The binder covers a mostly helical surface of its target, where nonpolar side chains mix with histidines and acidic residues, and it also reaches the adjoining loops. The target is an ArsR/SmtB family metalloregulator, a transcription factor from Streptosporangium, and the binder is a helical miniprotein of 70 residues.

Target sequence: MTPRSTVCAHADLTSHSSTKVTACPNAPCSPFLAAERVQSIRRALPTEQVVQELAQVFALLADPGRLRLTAALLHAGEMCVRDLAAVTGQSMSATSCALRLLRAHHVVQVRRAGRLAHYRLADSHMRMLFAQAITHIGHETDTRHGE

Starting binder sequence: SDDEEEIDKFPLSRHARALLKFLQFRLNDKEASKAVKILILLAMYIIARRSGSKEAIDFVYRKAEKFFSQ

Folding the sequences together gives this model.
């Protein structure tokens, strides 16, 4: 029954009876959560599949080689695999592998021109977001110069 | 929230919906740094594009535009 109890659906049918009071009223305060609170938090956690998919997206972003490729594409707009490898200093096979992963996550698009595959960031919004991420980090690095 | 209700209307798989809701909630976290929020927006956009939902893509773009206009 989907939205039936609906609006407070994180709810917990248990709020009602069984566990409102698990600790003695006069017990010292525990530095740890009560069991009821632990269970409540466990029920609110995202599913394992959601956690894994989220981790995969951030793992995609956490690779310096892949970030160098996106930076090269921001600068040049569109590049073939050989030129990307040359610009970033990565091998042809590593570059191709990274581009396939970025493509599978819809971060880049490929266009074929004869025998060459040319890559670009998927759209203007993807370019804007990567540009903002790179610019913001660069700005903070520059302001640390006094060390 | 209004954002969660909006996301519920998009044609999304259950997993994509859950991911977008989770990230949208974290985007509003006052303690998160600007760098973290930019990364959250980037992740949301990747998820939305993978979903194929134009509604989700437009939603994330609007959030990004609002964020960077501040």
């Amino acid at each position: 029954m989907t939205p039936r109890s609906t609006v407070c659906a994180h709810a917990d049918l248990t709020s009602h009876s069984s566990t409102k009071v698990t600790a003695c009223p006069n017990a010292p305060c525990s530095p740890f959560l009560a069991a009821e609170r632990v269970q409540s938090i466990r029920r609110a956690l995202p599913t394992e599949q959601v956690v894994q998919e989220l981790a995969q997206v951030f793992a995609l972003l956490a690779d310096p080689g892949r970030l160098r490729l996106t930076a090269a594409l921001l600068h040049a707009g569109e590049m073939c695999v050989r030129d990307l490898a040359a610009v970033t200093g990565q091998s042809m096979s590593a570059t191709s592998c990274a581009l396939r992963l970025l493509r599978a996550h819809h971060v880049v698009q490929v266009r074929r021109a004869g025998r060459l595959a040319h890559y670009r960031l998927a759209d203007s919004h993807m370019r804007m977001l990567f540009a903002q991420a790179i610019t913001h980090i660069g700005h903070e690095t520059d302001t640390r110069h006094g060390e | 929230s209004d954002d969660e209700e909006e996301i519920d209307k998009f044609p999304l798989s259950r997993h994509a919906r859950a991911l977008l809701k989770f990230l949208q909630f974290r985007l509003n976290d006052k303690e998160a740094s600007k760098a973290v929020k930019i990364l959250i927006l980037l992740a949301m956009y990747i998820i939305a594009r993978r979903s194929g939902s134009k509604e989700a893509i437009d939603f994330v773009y609007r959030k990004a535009e609002k964020f960077f206009s501040q």

All structures and binding effects here are computed, and however plausible, none has been measured. Each round makes one or more swaps in the current lead, the best design so far, and compares the variant with it. Swaps are always in the binder.

## Round 1: Position 25

What does Phe25Tyr do in the binder's second helix?

Result: The swap is predicted to leave binding about the same. Neither ring keeps a lasting contact with the target, so the added hydroxyl has no evident partner. Elsewhere, binder Arg49 fits less closely against target Asp123. The starting design remains the current lead.

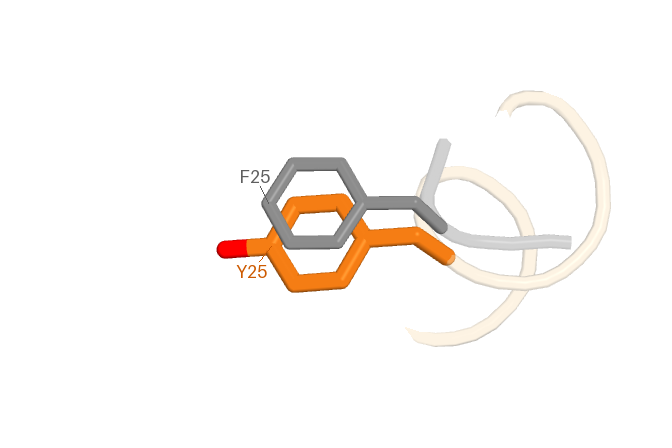
Phe25Tyr, with the old side chain in gray and the new one in orange; target residues, blue in these close-ups, are too distant to appear here. Throughout, dashed lines are the polar contacts of just the one model drawn; the text goes by what most predictions agree on, which may be fewer bonds.

## Round 2: Position 35

How does Ala35Arg, in the third helix, affect binding?

Result: It is predicted to improve binding, and the swap is kept. Alanine only grazes target His136, whereas arginine lies against target Ile137 and Glu140 and forms a salt bridge with the glutamate. The gain could come from longer reach, from charge, or from both.

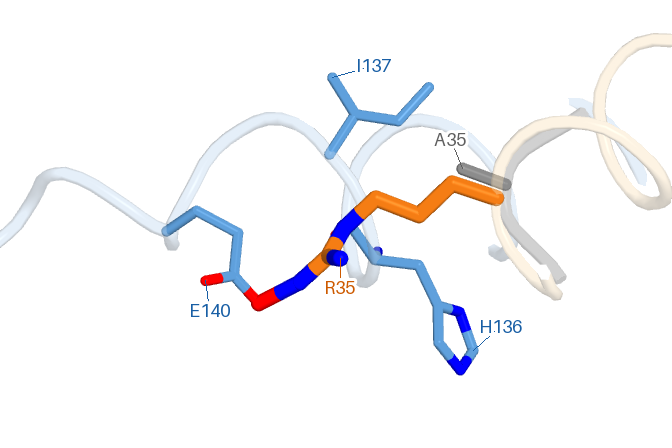
Ala35Arg beside target His136, Ile137 and Glu140.

## Round 3: Position 41

What follows from Leu41Asp in the third helix?

Result: This swap is predicted to impair binding severely and is dropped. Both residues just brush target Leu129, so the contacts do not explain the loss. A carboxylate may be costly in nonpolar surroundings, or leucine's shape may help support the binder's helices.

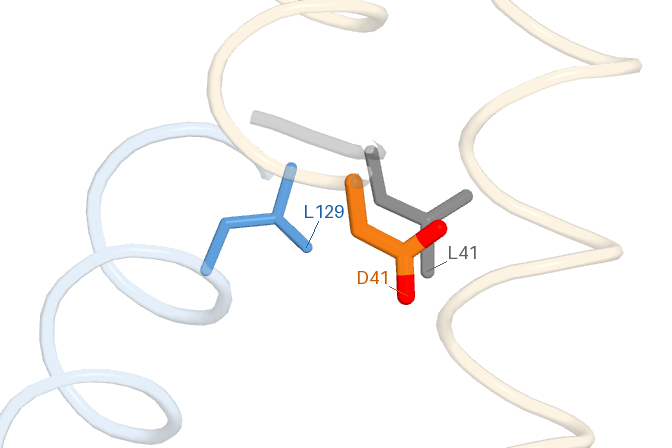
Leu41Asp beside target Leu129.

## Round 4: Position 49

What happens with Arg49Val, farther along the third helix?

Result: Binding is predicted to be greatly impaired, so arginine stays. It rests against target Asp123 and forms a salt bridge with it, while valine touches target His106 instead. A short, uncharged side chain cannot pair with the aspartate, which probably contributes to the loss.

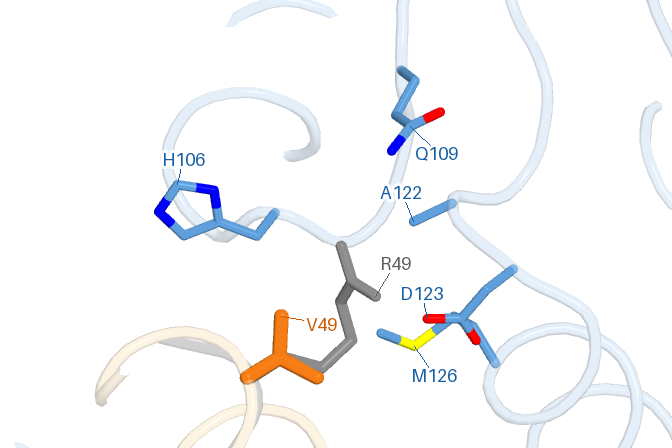
Arg49Val with target His106, Gln109, Ala122, Asp123 and Met126.

## Round 5: Positions 39 and 46

How does the third helix take Leu39Ile/Ile46Lys?

Result: The pair is predicted to impair binding drastically and is discarded. The variant cannot be placed reliably on the target, so its contacts are unknown. In the current lead, Leu39 skims target Phe58 and Leu61, and Ile46 nestles among target Val57, Leu61, Val107 and Met126. Burying a lysine's charge there is a plausible cause, though neither swap is tested alone.

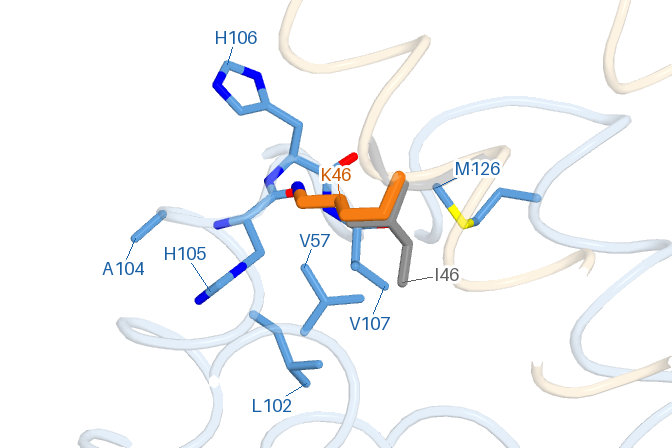
Ile46Lys, with the variant laid onto the earlier design's pose, among target Val57, Leu102, Ala104, His105, His106, Val107 and Met126.

## Round 6: Position 50

What is the effect of Arg50Tyr in the third helix?

Result: The swap is predicted to impair binding sharply, and the current lead stands. Arginine lies against target His105 and His106, but tyrosine keeps only His106. Neighboring binder Arg49 also loses its close fit against target Asp123. A rigid ring may follow this surface less well than a long, flexible, charged chain.

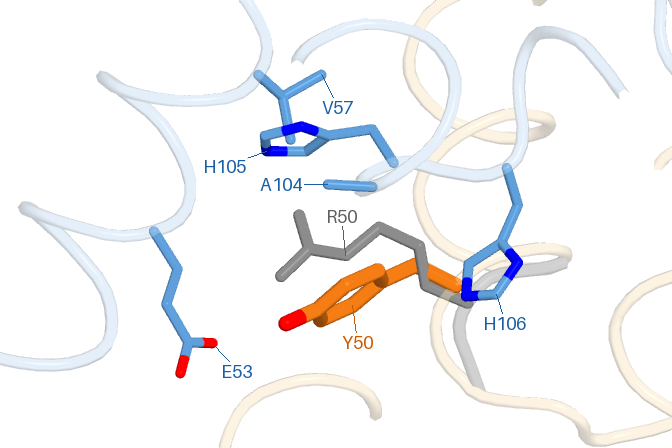
Arg50Tyr with target Glu53, Val57, Ala104, His105 and His106.

## Round 7: Position 64

What does Ala64Ile bring to the fourth helix?

Result: Binding is predicted to improve, and Ile64 joins the current lead. Alanine hardly reaches target Met128 and Leu129, while isoleucine sits against target His125 and Leu129, probably filling spare room.

The surrounding contacts shift too. Binder Arg35, Leu41 and Leu42 settle against target His136, Leu129 and Met126, respectively. Meanwhile, binder Arg35, Ile38 and Tyr45 lose their snug contacts with target Glu140, His136 and Leu129, in that order.

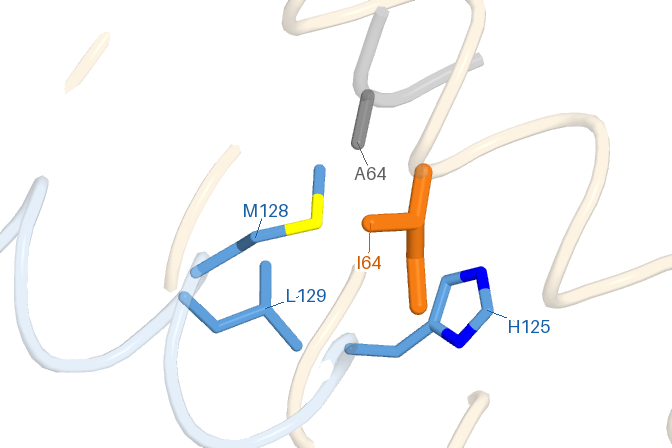
Ala64Ile with target His125, Met128 and Leu129.

## Round 8: Position 15

Does His15Arg, in the second helix, make a difference?

Result: Predicted binding is essentially unchanged, so histidine stays. It hydrogen-bonds to target Gln49 and leans on Gln49 and Val50. Arginine gives these up to lie against target Glu53 in a salt bridge, apparently an even trade.

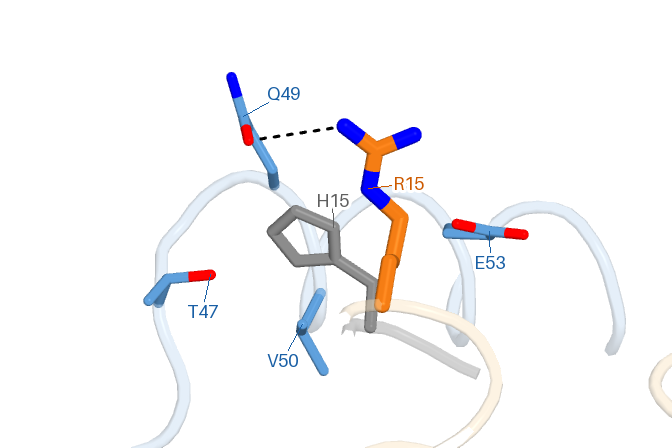
His15Arg with target Thr47, Gln49, Val50 and Glu53.

## Round 9: Positions 16 and 65

What comes of Ala16Lys/Glu65Asp, in the second and fourth helices?

Result: Together they are predicted to improve binding, and both are carried forward. Ala16 has no lasting partner, whereas lysine forms a salt bridge with target Glu53. The shorter Asp65 keeps glutamate's hydrogen bond to target His125 but no longer rests against it.

Elsewhere, binder Arg50 gains contact with target His105, and binder Arg35 loses its salt bridge to target Glu140. The new charge pair is an appealing explanation, but the credit cannot be divided between the swaps.

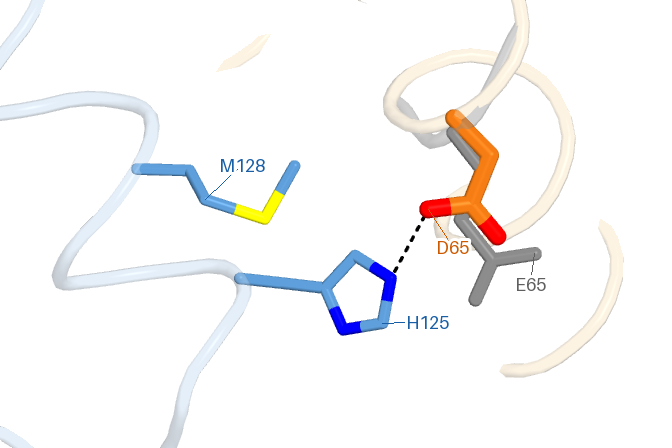
Glu65Asp with target His125 and Met128.

## Round 10: Positions 2 and 35

How does Asp2Pro/Arg35Phe, in the first and third helices, fare?

Result: The pair leaves predicted binding about level and is not adopted. Position 2 makes no sustained target contact with either residue. Arg35 now only grazes target His136, while phenylalanine covers target Ala133, His136 and Ile137. That added nonpolar contact comes with no net gain.

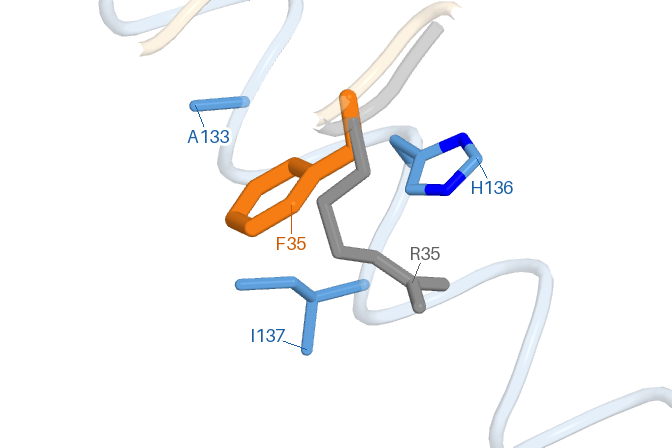
Arg35Phe with target Ala133, His136 and Ile137.

## Round 11: Position 34

What does Lys34Tyr change in the third helix?

Result: Little change in binding is predicted, and lysine is retained. Both residues lie against target His136, and tyrosine adds a hydrogen bond to target Gln132. Binder Lys16 also draws closer to target Glu53, and binder Arg35 regains its salt bridge to target Glu140. These polar additions may gain little over contact with water.

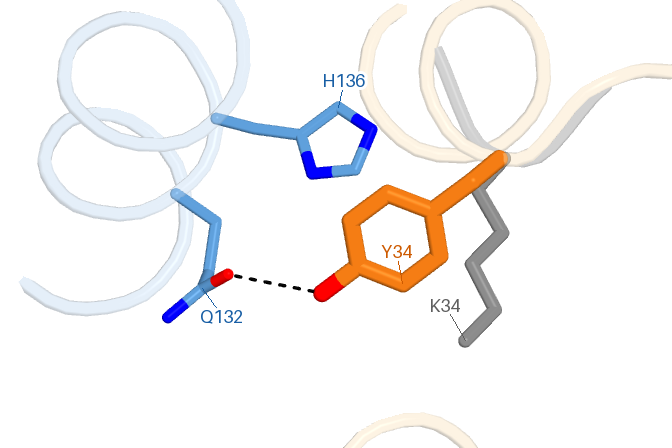
Lys34Tyr with target Gln132 and His136.

## Round 12: Positions 19 and 31

What happens with Leu19Ala/Glu31Gly, in the second helix and the loop after it?

Result: This combination is predicted to impair binding and is set aside. Leucine spans target Val50, Glu53 and Leu54, but alanine reaches only Leu54. Position 31 stays clear of the target as either residue.

New contacts do not compensate: binder Lys16 and Phe22 settle against target Glu53 and Leu54, respectively, and binder Arg50 forms a salt bridge with Glu53. Lost nonpolar coverage is a likely cause, although glycine could also loosen the loop.

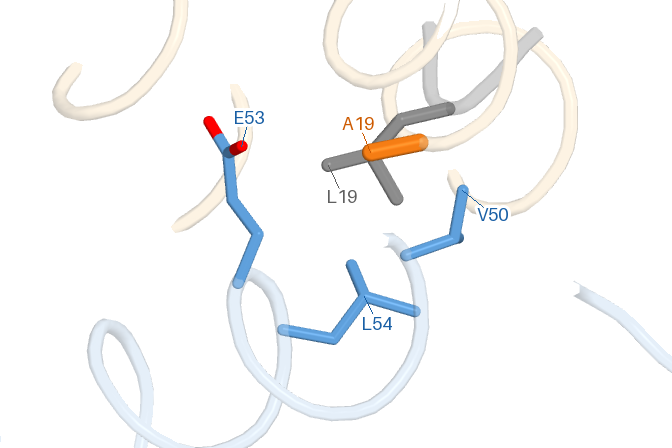
Leu19Ala with target Val50, Glu53 and Leu54.

## Round 13: Positions 49 and 65

What is the outcome of Arg49Lys/Asp65Gly, in the third and fourth helices?

Result: Binding is predicted to be impaired, so neither swap is kept. Lysine preserves arginine's contact with target His106 and its salt bridge to target Asp123. Glycine loses the hydrogen bond to target His125 and may also destabilize the helix. The contacts point to position 65, but a cost from lysine cannot be excluded.

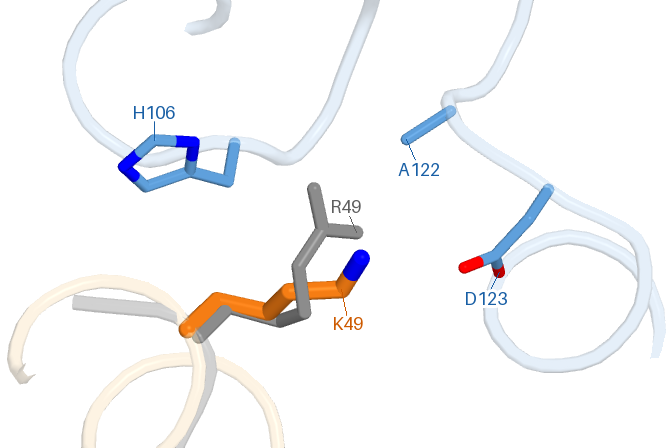
Arg49Lys with target His106, Ala122 and Asp123.

## Round 14: Position 35

How does Arg35Ile, in the third helix, compare?

Result: Predicted binding holds steady, and the current lead is unchanged. Isoleucine lies against target Ala133, His136 and Ile137, where arginine only skims His136. A positive charge therefore seems unnecessary here, and the earlier gain over alanine may owe more to size.

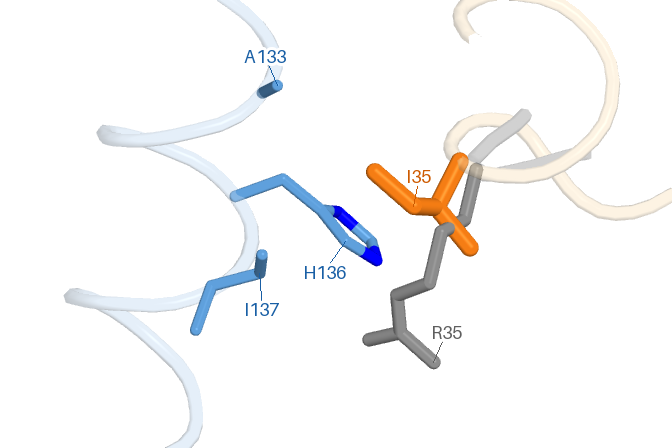
Arg35Ile with target Ala133, His136 and Ile137.

## Round 15: Positions 22 and 35

What does Phe22Trp/Arg35Phe do in the second and third helices?

Result: The pair makes no appreciable difference to predicted binding and is not taken up. Tryptophan rests on target Leu54, which Phe22 only brushes. Phe35 again replaces arginine's glancing touch with coverage of target Ala133, His136 and Ile137. Larger rings seem to be accommodated without benefit.

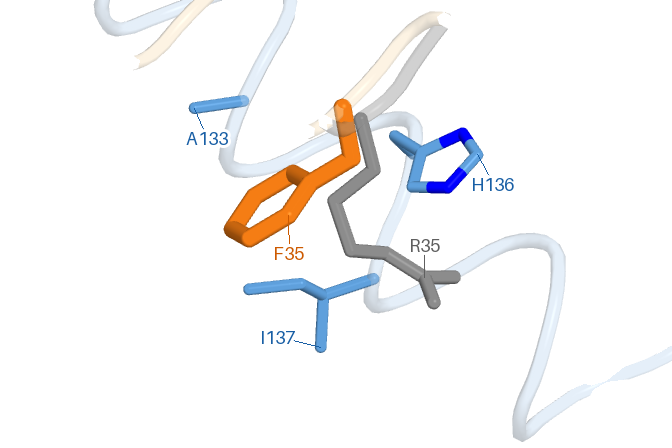
Arg35Phe with target Ala133, His136 and Ile137.

## Round 16: Position 41

What follows from Leu41Ile in the third helix?

Result: The swap is predicted to impair binding heavily, so leucine stays. Leu41 by now sits firmly against target Leu129, which isoleucine only grazes. Binder Leu42 also loses contact with target Met126, and binder Tyr61 loses its hydrogen bond to target Asp123. Since both aspartate and isoleucine fare badly, the position appears to need leucine's shape as well as its nonpolar character.

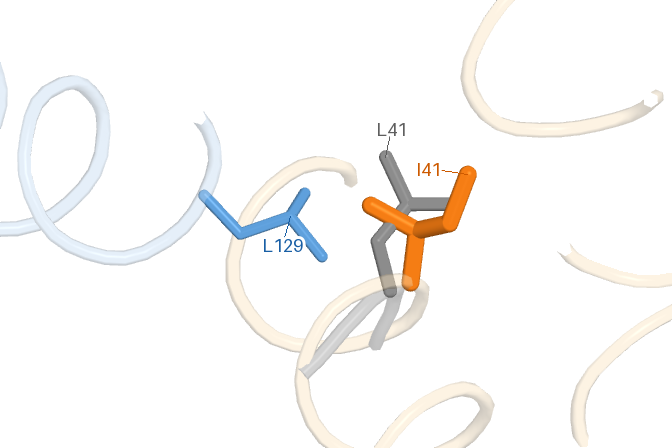
Leu41Ile beside target Leu129.

## What this target wants

The best design is the lead from round 9, carrying Ala16Lys/Ala35Arg/Ala64Ile/Glu65Asp. It is predicted to bind far better than the starting design, and its interface is modelled with confidence.

Final binder sequence: SDDEEEIDKFPLSRHKRALLKFLQFRLNDKEASKRVKILILLAMYIIARRSGSKEAIDFVYRKIDKFFSQ

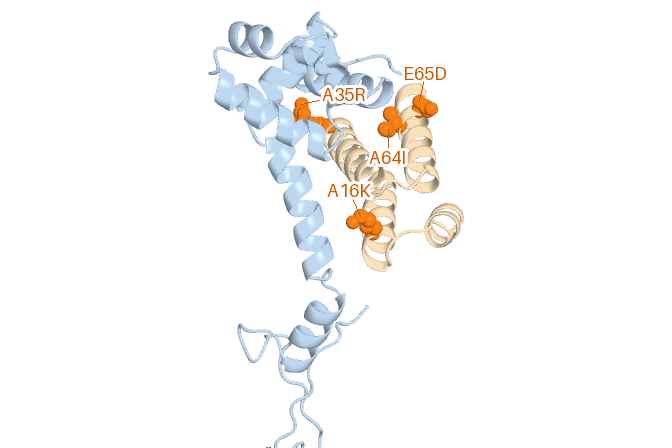
The final complex, with the target in pale blue, the binder in pale orange and the side chains that differ from the start as orange spheres.

The predictions favor a well-fitted nonpolar center. Binder Leu41, Leu42, Tyr45, Ile64 and Phe68 surround target Leu129, while binder Ala43, Ile46 and Ile47 meet the patch of target Val57, Phe58 and Leu61. Binder Leu19 and Leu23 cover target Leu54. Of these, single swaps support leucine at 41 and isoleucine over alanine at 64; the rest rely on modelled contacts or paired swaps.

Around that center, the predictions favor matched polar partners: binder Arg49, Tyr45 and Tyr61 with target Asp123, and binder Arg50 with target His105 and His106. Binder Lys16 facing target Glu53 and binder Asp65 facing target His125 are favored as a pair. Position 35 seems to prefer something larger than alanine, charged or not, and positions 15, 25 and 34 tolerate the alternatives tried.

The predictions argue against aspartate or isoleucine at 41, valine at 49 and tyrosine at 50. With less certainty, they also discourage a charge at 46, a smaller side chain at 19 and glycine at 65. Extra contacts at the rim do not by themselves ensure better predicted binding.